Study Questions: A Minibinder for Ribonuclease P Protein Component 4

The target is ribonuclease P protein component 4 from Nanoarchaeota.
Target sequence: MKQKKSKYIYDNIAIDRIRYLYKLSIENIDNIDLSRRYIFILWKIKNKARIRLPDDIRNKFCKRCYTPWIIGKTLRIRIRKGRIIYSCLYCGKVKRFIIRKNLKNI
Starting binder sequence: QEEEIFRELQEVLNAQANYLTKGEGEDADDEDEEVNEEEYYKSMKEIFIFQFNSLDILEEQFKGDKKALKKLKKHRKSLKKLKKLFKKLHQ
All structures and binding outcomes below come from computer models; none has been measured.

1. Q: The starting design is the first running best. Asp30 lies in the binder's long loop between helices 1 and 2, where it forms a salt bridge with the target's Arg100. True or false: compared with the running best, Asp30Trp changes predicted binding to the target very little.
A: True; the two are predicted to bind about equally well, and the running best stays as it is. Trp30 finds no steady partner on the target, so the salt bridge is gone. The binder's Tyr19 also loses its hydrogen bonds to the backbone of Arg100 and Lys101. Since the prediction hardly moves, this charge pair probably contributes little by itself.

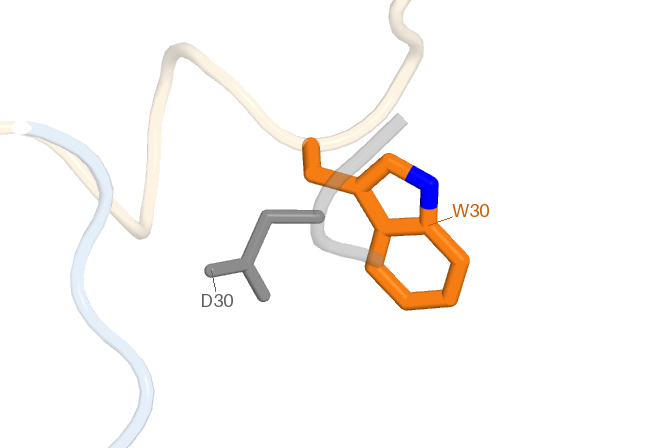
Asp30Trp with the old binder laid onto the new pose, old side chain gray and new one orange; no target residue (these are blue in the close-ups) is near enough to be drawn. Here and below, any dashes link polar atoms that lie close in one sampled model; a bond that most other predictions lack is treated as absent in the text.

2. Q: Phe50 and Gln51 sit in helix 2. Phe50 lies against the target's Asn59, Trp69, Leu75, Ile77 and Tyr86, and Gln51 against Ile71. What would you expect if Phe50Met/Gln51Asn were applied to the binder and then tested against the target?
A: Expect stronger binding, according to the prediction; both mutations are carried forward. Met50 keeps Asn59, Trp69 and Tyr86 but gives up Leu75 and Ile77, while Asn51 stays on Ile71. The pose shifts, and the binder's Glu46 gains a salt bridge with Arg58, Val35 reaches Ile99 and Ile47 reaches Ile77. A flexible, nonpolar methionine may suit this mixed greasy and aromatic pocket, but the two mutations cannot be separated.

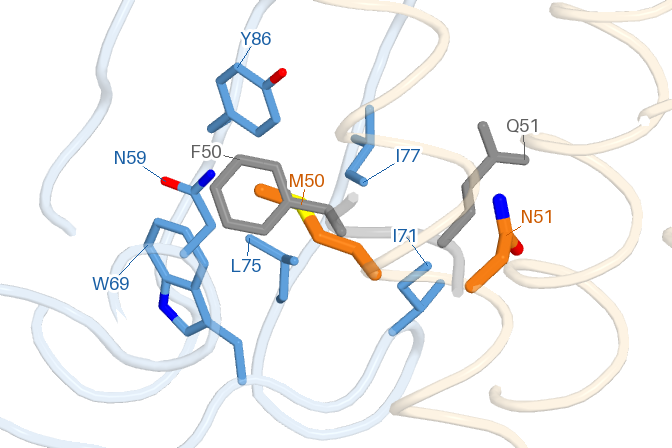
Phe50Met/Gln51Asn, with the target's Asn59, Trp69, Ile71, Leu75, Ile77 and Tyr86.

3. Q: Asp32, in the binder's loop, comes only marginally close to the target's Arg100. Evaluate the effect of Asp32Val on the predicted affinity of the binder for the target.
A: Predicted affinity decreases, and the mutation is dropped. Val32 makes an equally marginal approach, now to Lys81. Contacts this slight do not explain the result well. One possible factor is the loss of a negative charge beside a stretch of the target rich in lysine and arginine.

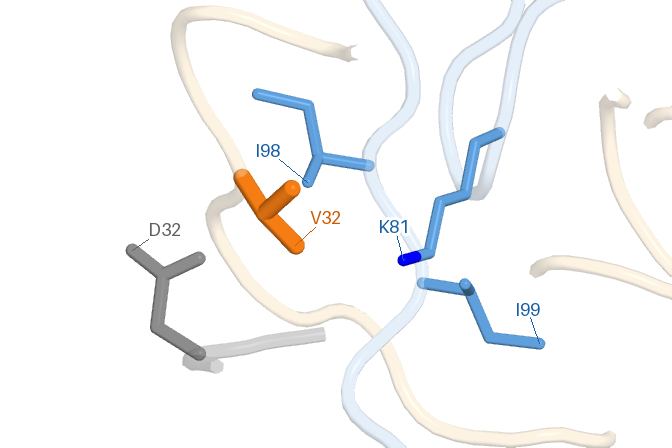
Asp32Val with the old binder laid onto the new pose, and the target's Lys81, Ile98 and Ile99.

4. Q: Asn36, at the end of the loop, pairs backbone to backbone with the target's Ile99, and Leu58, in helix 2, rests against Ile70. Explain what Asn36Gln/Leu58Glu does to the predicted binding of the binder.
A: It impairs predicted binding severely, and the running best is kept. The model finds no reliable placement for this variant, so its new contacts cannot be read. A likely contributor is Leu58Glu, which puts a charged side chain where a greasy one met the nonpolar Ile70. The share due to Asn36Gln remains unknown.

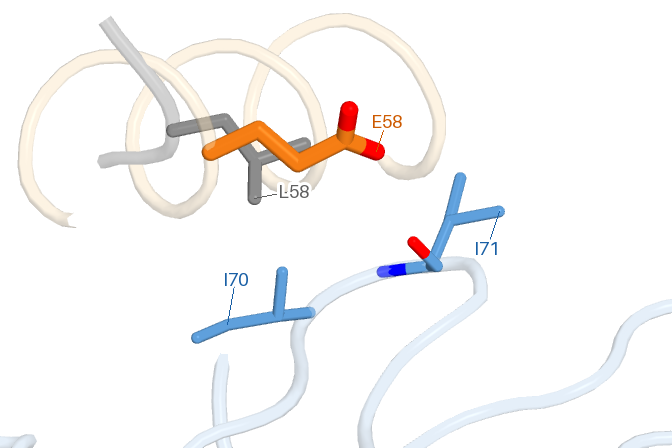
Leu58Glu, the variant laid onto the earlier design's pose, with the target's Ile70 and Ile71.

5. Q: Glu11, in helix 1, lies along the target's Arg78. Ser43, in helix 2, only grazes Ile84, Tyr86 and Ile99. True or false: compared with the running best, Glu11Val/Ser43Lys changes predicted binding very little.
A: False; binding is predicted to deteriorate, and neither mutation is kept. Val11 still touches Arg78, and Lys43 gains contact with Ile84 and Phe97. Elsewhere, the binder's Glu46 loses its salt bridge with Arg58, Met50 loses Trp69, and Asn53 loses a hydrogen bond to Tyr22. Both mutations make the binder less negative, which may be unhelpful against so basic a target, though their effects are not separated.

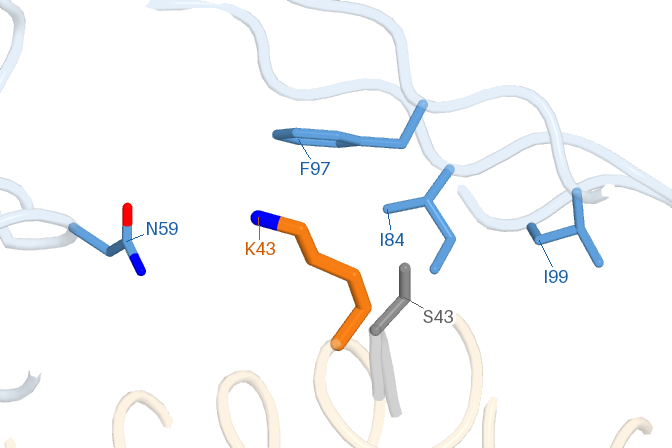
Ser43Lys, with the target's Asn59, Ile84, Phe97 and Ile99.

6. Q: Val35, in the binder's loop, sits against the target's Ile99. What would you expect if Val35Ala were applied to the binder and then tested against the target?
A: Expect roughly unchanged binding, by the model's estimate; valine stays in the running best. The smaller Ala35 leaves Ile99 and comes only slightly near Arg100. As the pose shifts, the binder's Val12 gains Ile77, Tyr40 gains Arg100 and Met50 gains Ile71, while Glu46 loses its salt bridge with Arg58. These gains may offset the losses.

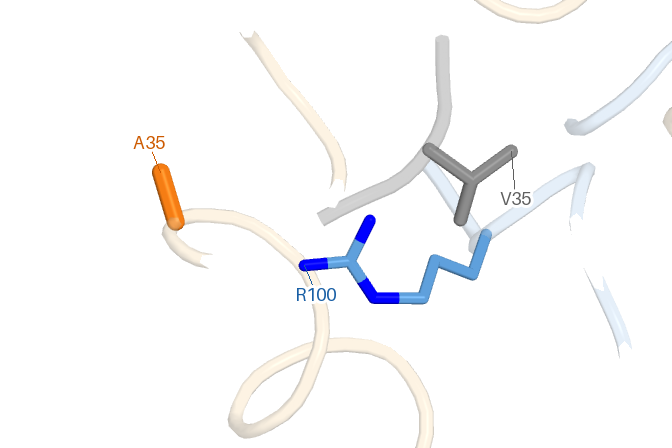
Val35Ala with the old binder laid onto the new pose, and the target's Arg100.

7. Q: Ile5, in helix 1, rests on the target's Gly72 and Lys73. Glu34, in the loop, lies against Lys101 and pairs with it backbone to backbone. Evaluate the effect of Ile5Glu/Glu34Lys on the predicted affinity of the binder for the target.
A: Predicted affinity falls steeply, and both mutations are rejected. No trustworthy pose emerges, so the new contacts are unknown. Glu34Lys places a positive charge next to a target lysine, where repulsion is a plausible cost. Ile5Glu removes a nonpolar side chain at the same time, so the blame cannot be divided.

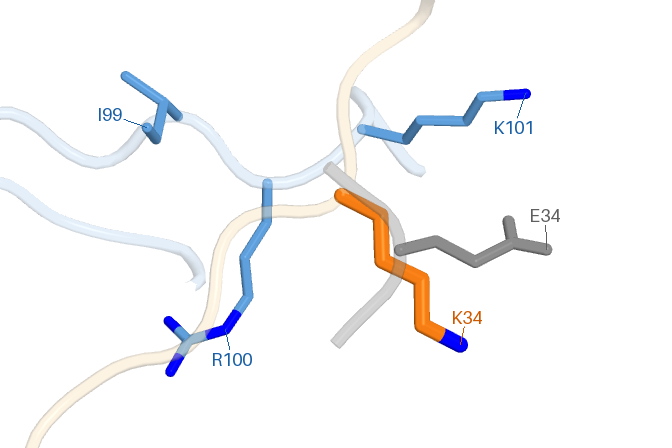
Glu34Lys, the variant laid onto the earlier design's pose, with the target's Ile99, Arg100 and Lys101.

8. Q: Glu33 is a loop residue with no steady contact to the target in the running best. Explain what Glu33Pro does to the predicted binding of the binder.
A: It enhances predicted binding, and Pro33 joins the running best. The proline settles against the target's Arg83 and Ile98. The binder's Val12 gains Ile77, and Glu24 gains Gly82 and Arg100, while Ile5 loses Lys73 and both Ile47 and Met50 lose Tyr86. Proline is nonpolar and rigid, so it may both add contact and steady the loop.

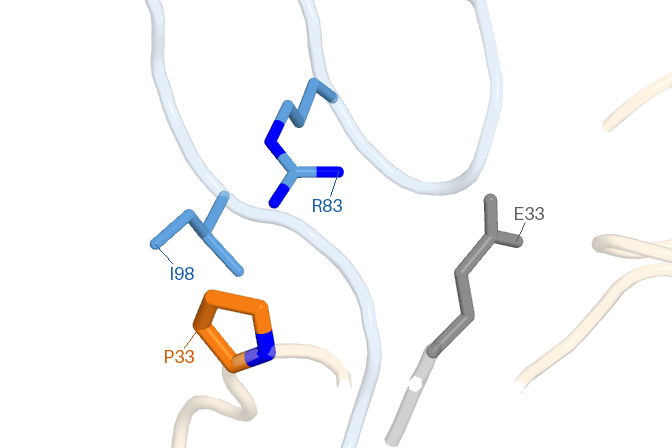
Glu33Pro with the old binder laid onto the new pose, and the target's Arg83 and Ile98.

9. Q: In the running best, Glu34 forms a salt bridge with the target's Arg100 and also touches Lys101 and Asn102. Tyr40, in helix 2, lies against Ile99 and Lys101. True or false: compared with the running best, Glu34Ser/Tyr40Phe changes predicted binding very little.
A: False; predicted binding deteriorates, and the running best stands. Ser34 retains only a backbone-to-backbone hydrogen bond with Lys101, and Phe40 keeps Ile99 but not Lys101. The binder's Tyr19 also loses its contact with Ile99, though Glu8 gains a salt bridge with Arg76. Loss of the negative charge at 34 is a reasonable suspect, but Tyr40Phe may share in the effect.

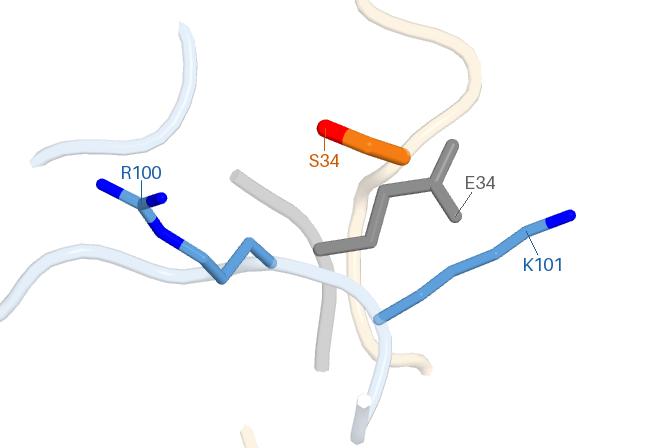
Glu34Ser with the old binder laid onto the new pose, and the target's Arg100 and Lys101.

10. Q: With Pro33 in place, the binder's Val35 touches the target's Ile98 and Ile99 and pairs backbone to backbone with Arg100 and Asn102. What would you expect if Val35Ala were applied to this binder and then tested against the target?
A: Expect little or no change in predicted binding; Val35 remains. Ala35 touches Arg100 instead, and the backbone pairing is no longer seen. Neighboring Glu34 also loses its contacts with Arg100, Lys101 and Asn102. On contacts alone a penalty would seem likely, so they do not explain this result.

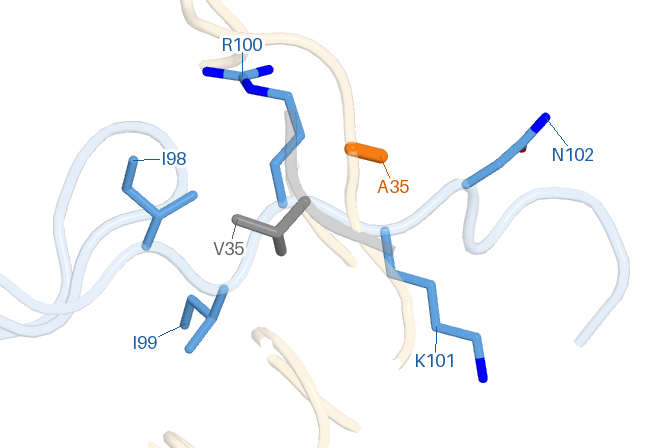
Val35Ala, with the target's Ile98, Ile99, Arg100, Lys101 and Asn102.

11. Q: Ile57, in helix 2, fits against the target's Ile26 and Ile70. Evaluate the effect of Ile57Phe on the predicted affinity of the binder for the target.
A: Predicted affinity decreases markedly, and isoleucine is retained. Phe57 still meets Ile26 but loses Ile70. Farther away, the binder's Glu24 loses Gly82 and its salt bridge with Arg100, and Asp32 also leaves Arg100. Both side chains are nonpolar, so size is the likelier problem: the bulky ring may not fit where isoleucine does.

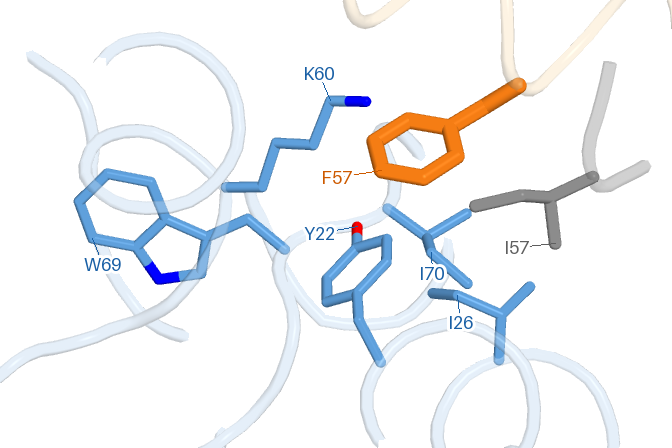
Ile57Phe, with the target's Tyr22, Ile26, Lys60, Trp69 and Ile70.

12. Q: Ile5 and Leu9 are both on the target-facing side of helix 1, Ile5 against the target's Gly72 and Leu9 against Ile71. Explain what Ile5Glu/Leu9Phe does to the predicted binding of the binder.
A: It impairs predicted binding strongly, and neither mutation is adopted. The model gives no dependable pose, so nothing can be said about replacement contacts. A charged Glu5 gives up the nonpolar character of isoleucine, and a larger Phe9 may crowd Ile71. The pair does not show which change matters more.

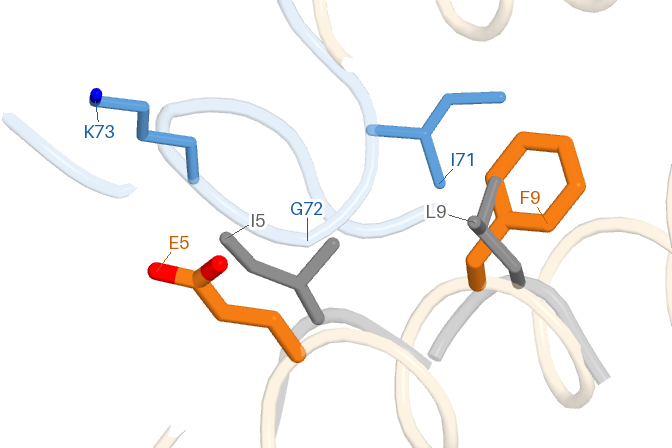
Ile5Glu/Leu9Phe, the variant laid onto the earlier design's pose, with the target's Ile71, Gly72 and Lys73.

13. Q: In the running best, which now has Pro33, the binder's Asp32 forms a salt bridge with the target's Arg100. True or false: compared with this running best, Asp32Val changes predicted binding very little.
A: True; predicted binding is about the same, and Asp32 stays. Val32 touches Arg83, Ile98 and Arg100, and its backbone hydrogen-bonds to Arg100. Meanwhile the binder's Asp30 takes up a salt bridge with Arg100, and Asp29 touches Lys81. These new contacts may make up for the lost charge, whereas the same mutation is predicted to be harmful before Pro33 is present.

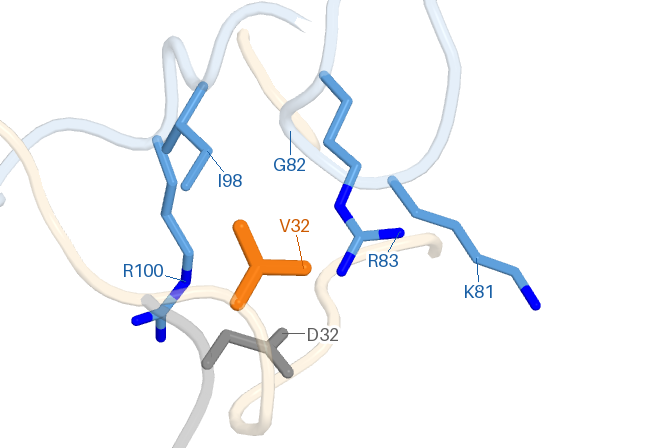
Asp32Val, with the target's Lys81, Gly82, Arg83, Ile98 and Arg100.

14. Q: Glu46 and Ile47 are neighbors in helix 2. Glu46 hydrogen-bonds to the target's Asn59, and Ile47 lies against Ile77 and Ile84. What would you expect if Glu46Pro/Ile47Tyr were applied to the binder and then tested against the target?
A: Expect much weaker binding, the model suggests; the running best is unchanged. No dependable pose is produced. Proline usually disrupts a helix when placed within it, which offers a likely reason, since helix 2 carries many of the binder's contacts. The larger, more polar Tyr47 could also contribute.

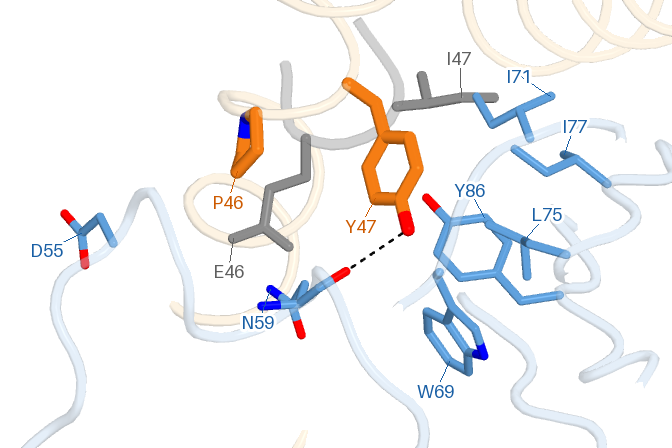
Glu46Pro/Ile47Tyr, with the target's Asp55, Asn59, Trp69, Ile71, Leu75, Ile77 and Tyr86.

15. Q: Gln16, in helix 1, rests on the target's Ile79, and the backbone of Asp29, in the loop, hydrogen-bonds to Arg100. Evaluate the effect of Gln16Lys/Asp29Glu on the predicted affinity of the binder for the target.
A: Predicted affinity drops greatly, and both mutations are discarded. The model offers no credible pose to inspect. Lys16 would bring a positive charge to a nonpolar contact on a basic target, a plausible cost. Asp29Glu keeps the negative charge but lengthens the side chain, and its part in the loss is unclear.

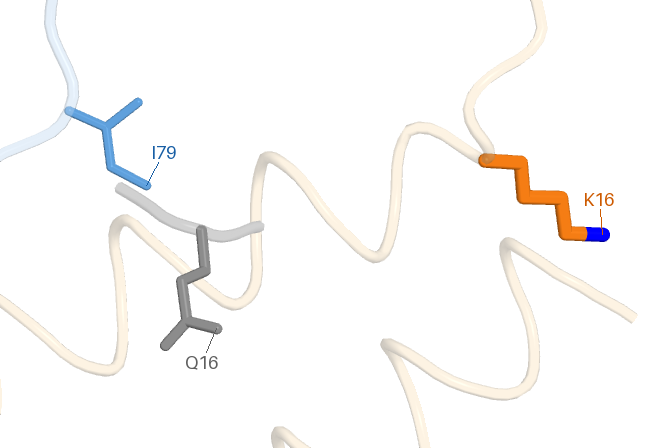
Gln16Lys, the variant laid onto the earlier design's pose, with the target's Ile79.

16. Q: The binder's Gln16 still rests on the target's Ile79 in the running best. Explain what Gln16Leu does to the predicted binding of the binder.
A: It leaves predicted binding essentially unchanged, and glutamine is kept. Leu16 holds the same contact with Ile79, and the binder's Glu8 picks up a salt bridge with Arg76. An uncharged side chain, polar or greasy, seems to serve about equally well here.

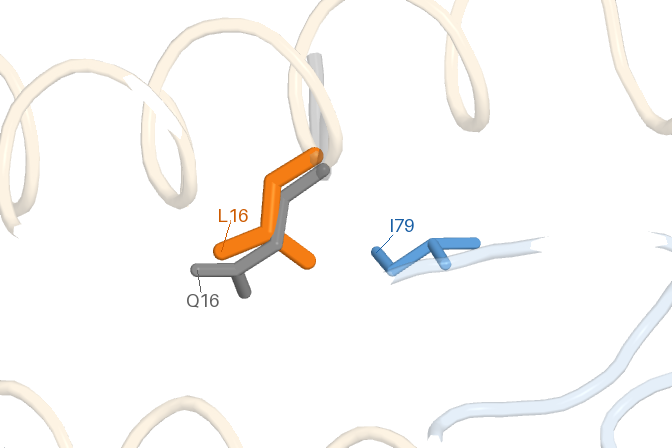
Gln16Leu, with the target's Ile79.

17. Q: Ile49, in helix 2, lies at the rim of the interface, just within reach of the target's Lys60. True or false: compared with the running best, Ile49Arg changes predicted binding very little.
A: False; binding is predicted to worsen, and the mutation is not kept. Arg49 makes only slight approaches to the target's Asp55 and Asp56. Elsewhere the binder's Val12 loses Ile77, Tyr19 loses its hydrogen bond to the backbone of Ile99, and Glu24 loses Gly82. A positive charge placed near Lys60 may be unfavorable, even with two acidic residues close by.

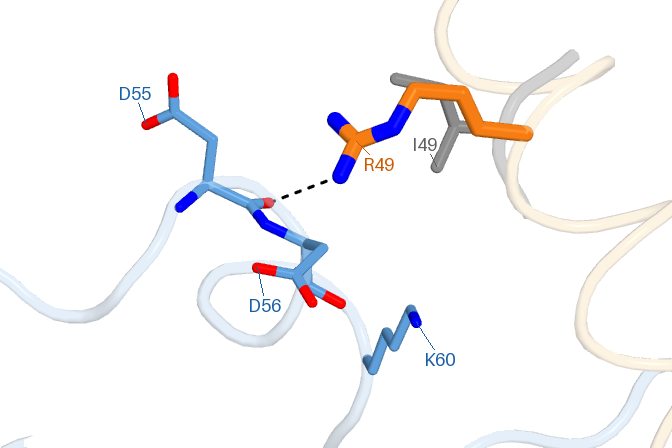
Ile49Arg, with the target's Asp55, Asp56 and Lys60.

18. Q: Glu24, in the loop just after helix 1, touches the target's Gly82 and forms a salt bridge with Arg100, while Ile49 remains at the rim near Lys60. What would you expect if Glu24Pro/Ile49Asp were applied to the binder and then tested against the target?
A: Expect stronger binding, the model predicts; both mutations enter the running best. Pro24 gives up the salt bridge and stays only loosely near Gly82, and Asp49 remains just beside Lys60. The binder's Tyr19 gains Gly82, Asp32 gains a salt bridge with Arg83, and Glu46 gains one with Lys60. Extra negative charge near Lys60 may help, but the benefit cannot be assigned to either mutation alone.

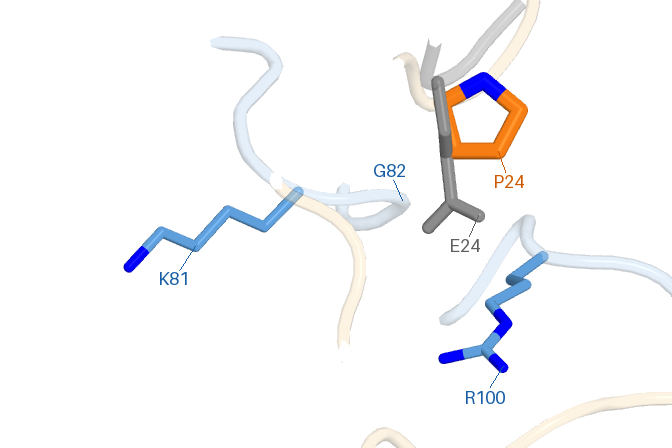
Glu24Pro, with the target's Lys81, Gly82 and Arg100.

The best design overall is this one, which carries Glu24Pro, Glu33Pro, Ile49Asp, Phe50Met and Gln51Asn relative to the start. Its binding is predicted to be far better than the starting design's.
Final binder sequence: QEEEIFRELQEVLNAQANYLTKGPGEDADDEDPEVNEEEYYKSMKEIFDMNFNSLDILEEQFKGDKKALKKLKKHRKSLKKLKKLFKKLHQ

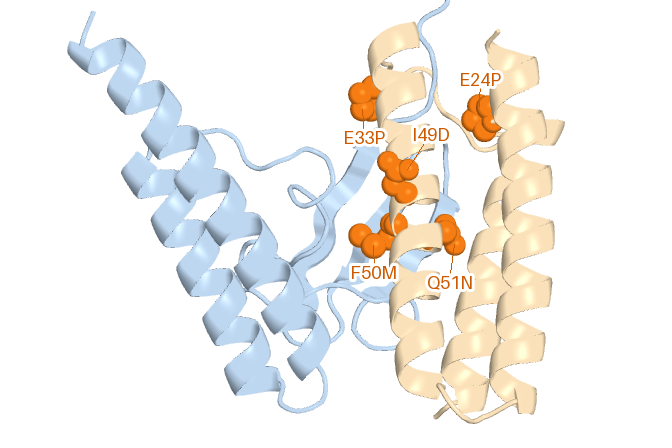
The whole final complex, target pale blue and binder pale orange, with the side chains that differ from the start as orange spheres.

Q: What does this target want from a binder?
A: The predictions favor a nonpolar face on both helices. In helix 1, Ile5, Leu9, Val12 and Ala15 lie along the target's strand and loop residues from Ile71 to Ile79. In helix 2, Ile47, Met50, Ile57 and Leu58 cover a patch that includes Ile26, Ile70, Ile77 and Tyr86. Fit matters as well as greasiness: Ile57Phe alone is predicted to be very costly. Charge at positions 5 and 58 is best avoided, although those mutations were only seen alongside others. Position 16 accepts glutamine or leucine, while lysine appears only in a failing pair.

Around this core the target is strongly basic, with Arg76, Arg78, Arg83, Arg100 and Lys101 within reach. The predictions generally favor acidic side chains here, such as Glu8, Asp32, Glu34 and Glu37. Yet no single salt bridge is sacred: losing Asp30 costs little, and the price of losing Asp32 depends on the rest of the loop. Near Lys60, arginine at position 49 is unfavorable, whereas aspartate is part of an improved pair. Added positive charge is a poor bet in general.

In the loop, Pro33 is the clearest single gain, and Pro24 arrives in a favorable pair. Proline inside helix 2 is a different matter, since Glu46Pro belongs to a pair predicted to fail badly. Position 35 tolerates valine or alanine, so it is a less promising place to seek improvement by trimming. At position 50, methionine is favored over phenylalanine, with the caution that Gln51Asn came with it.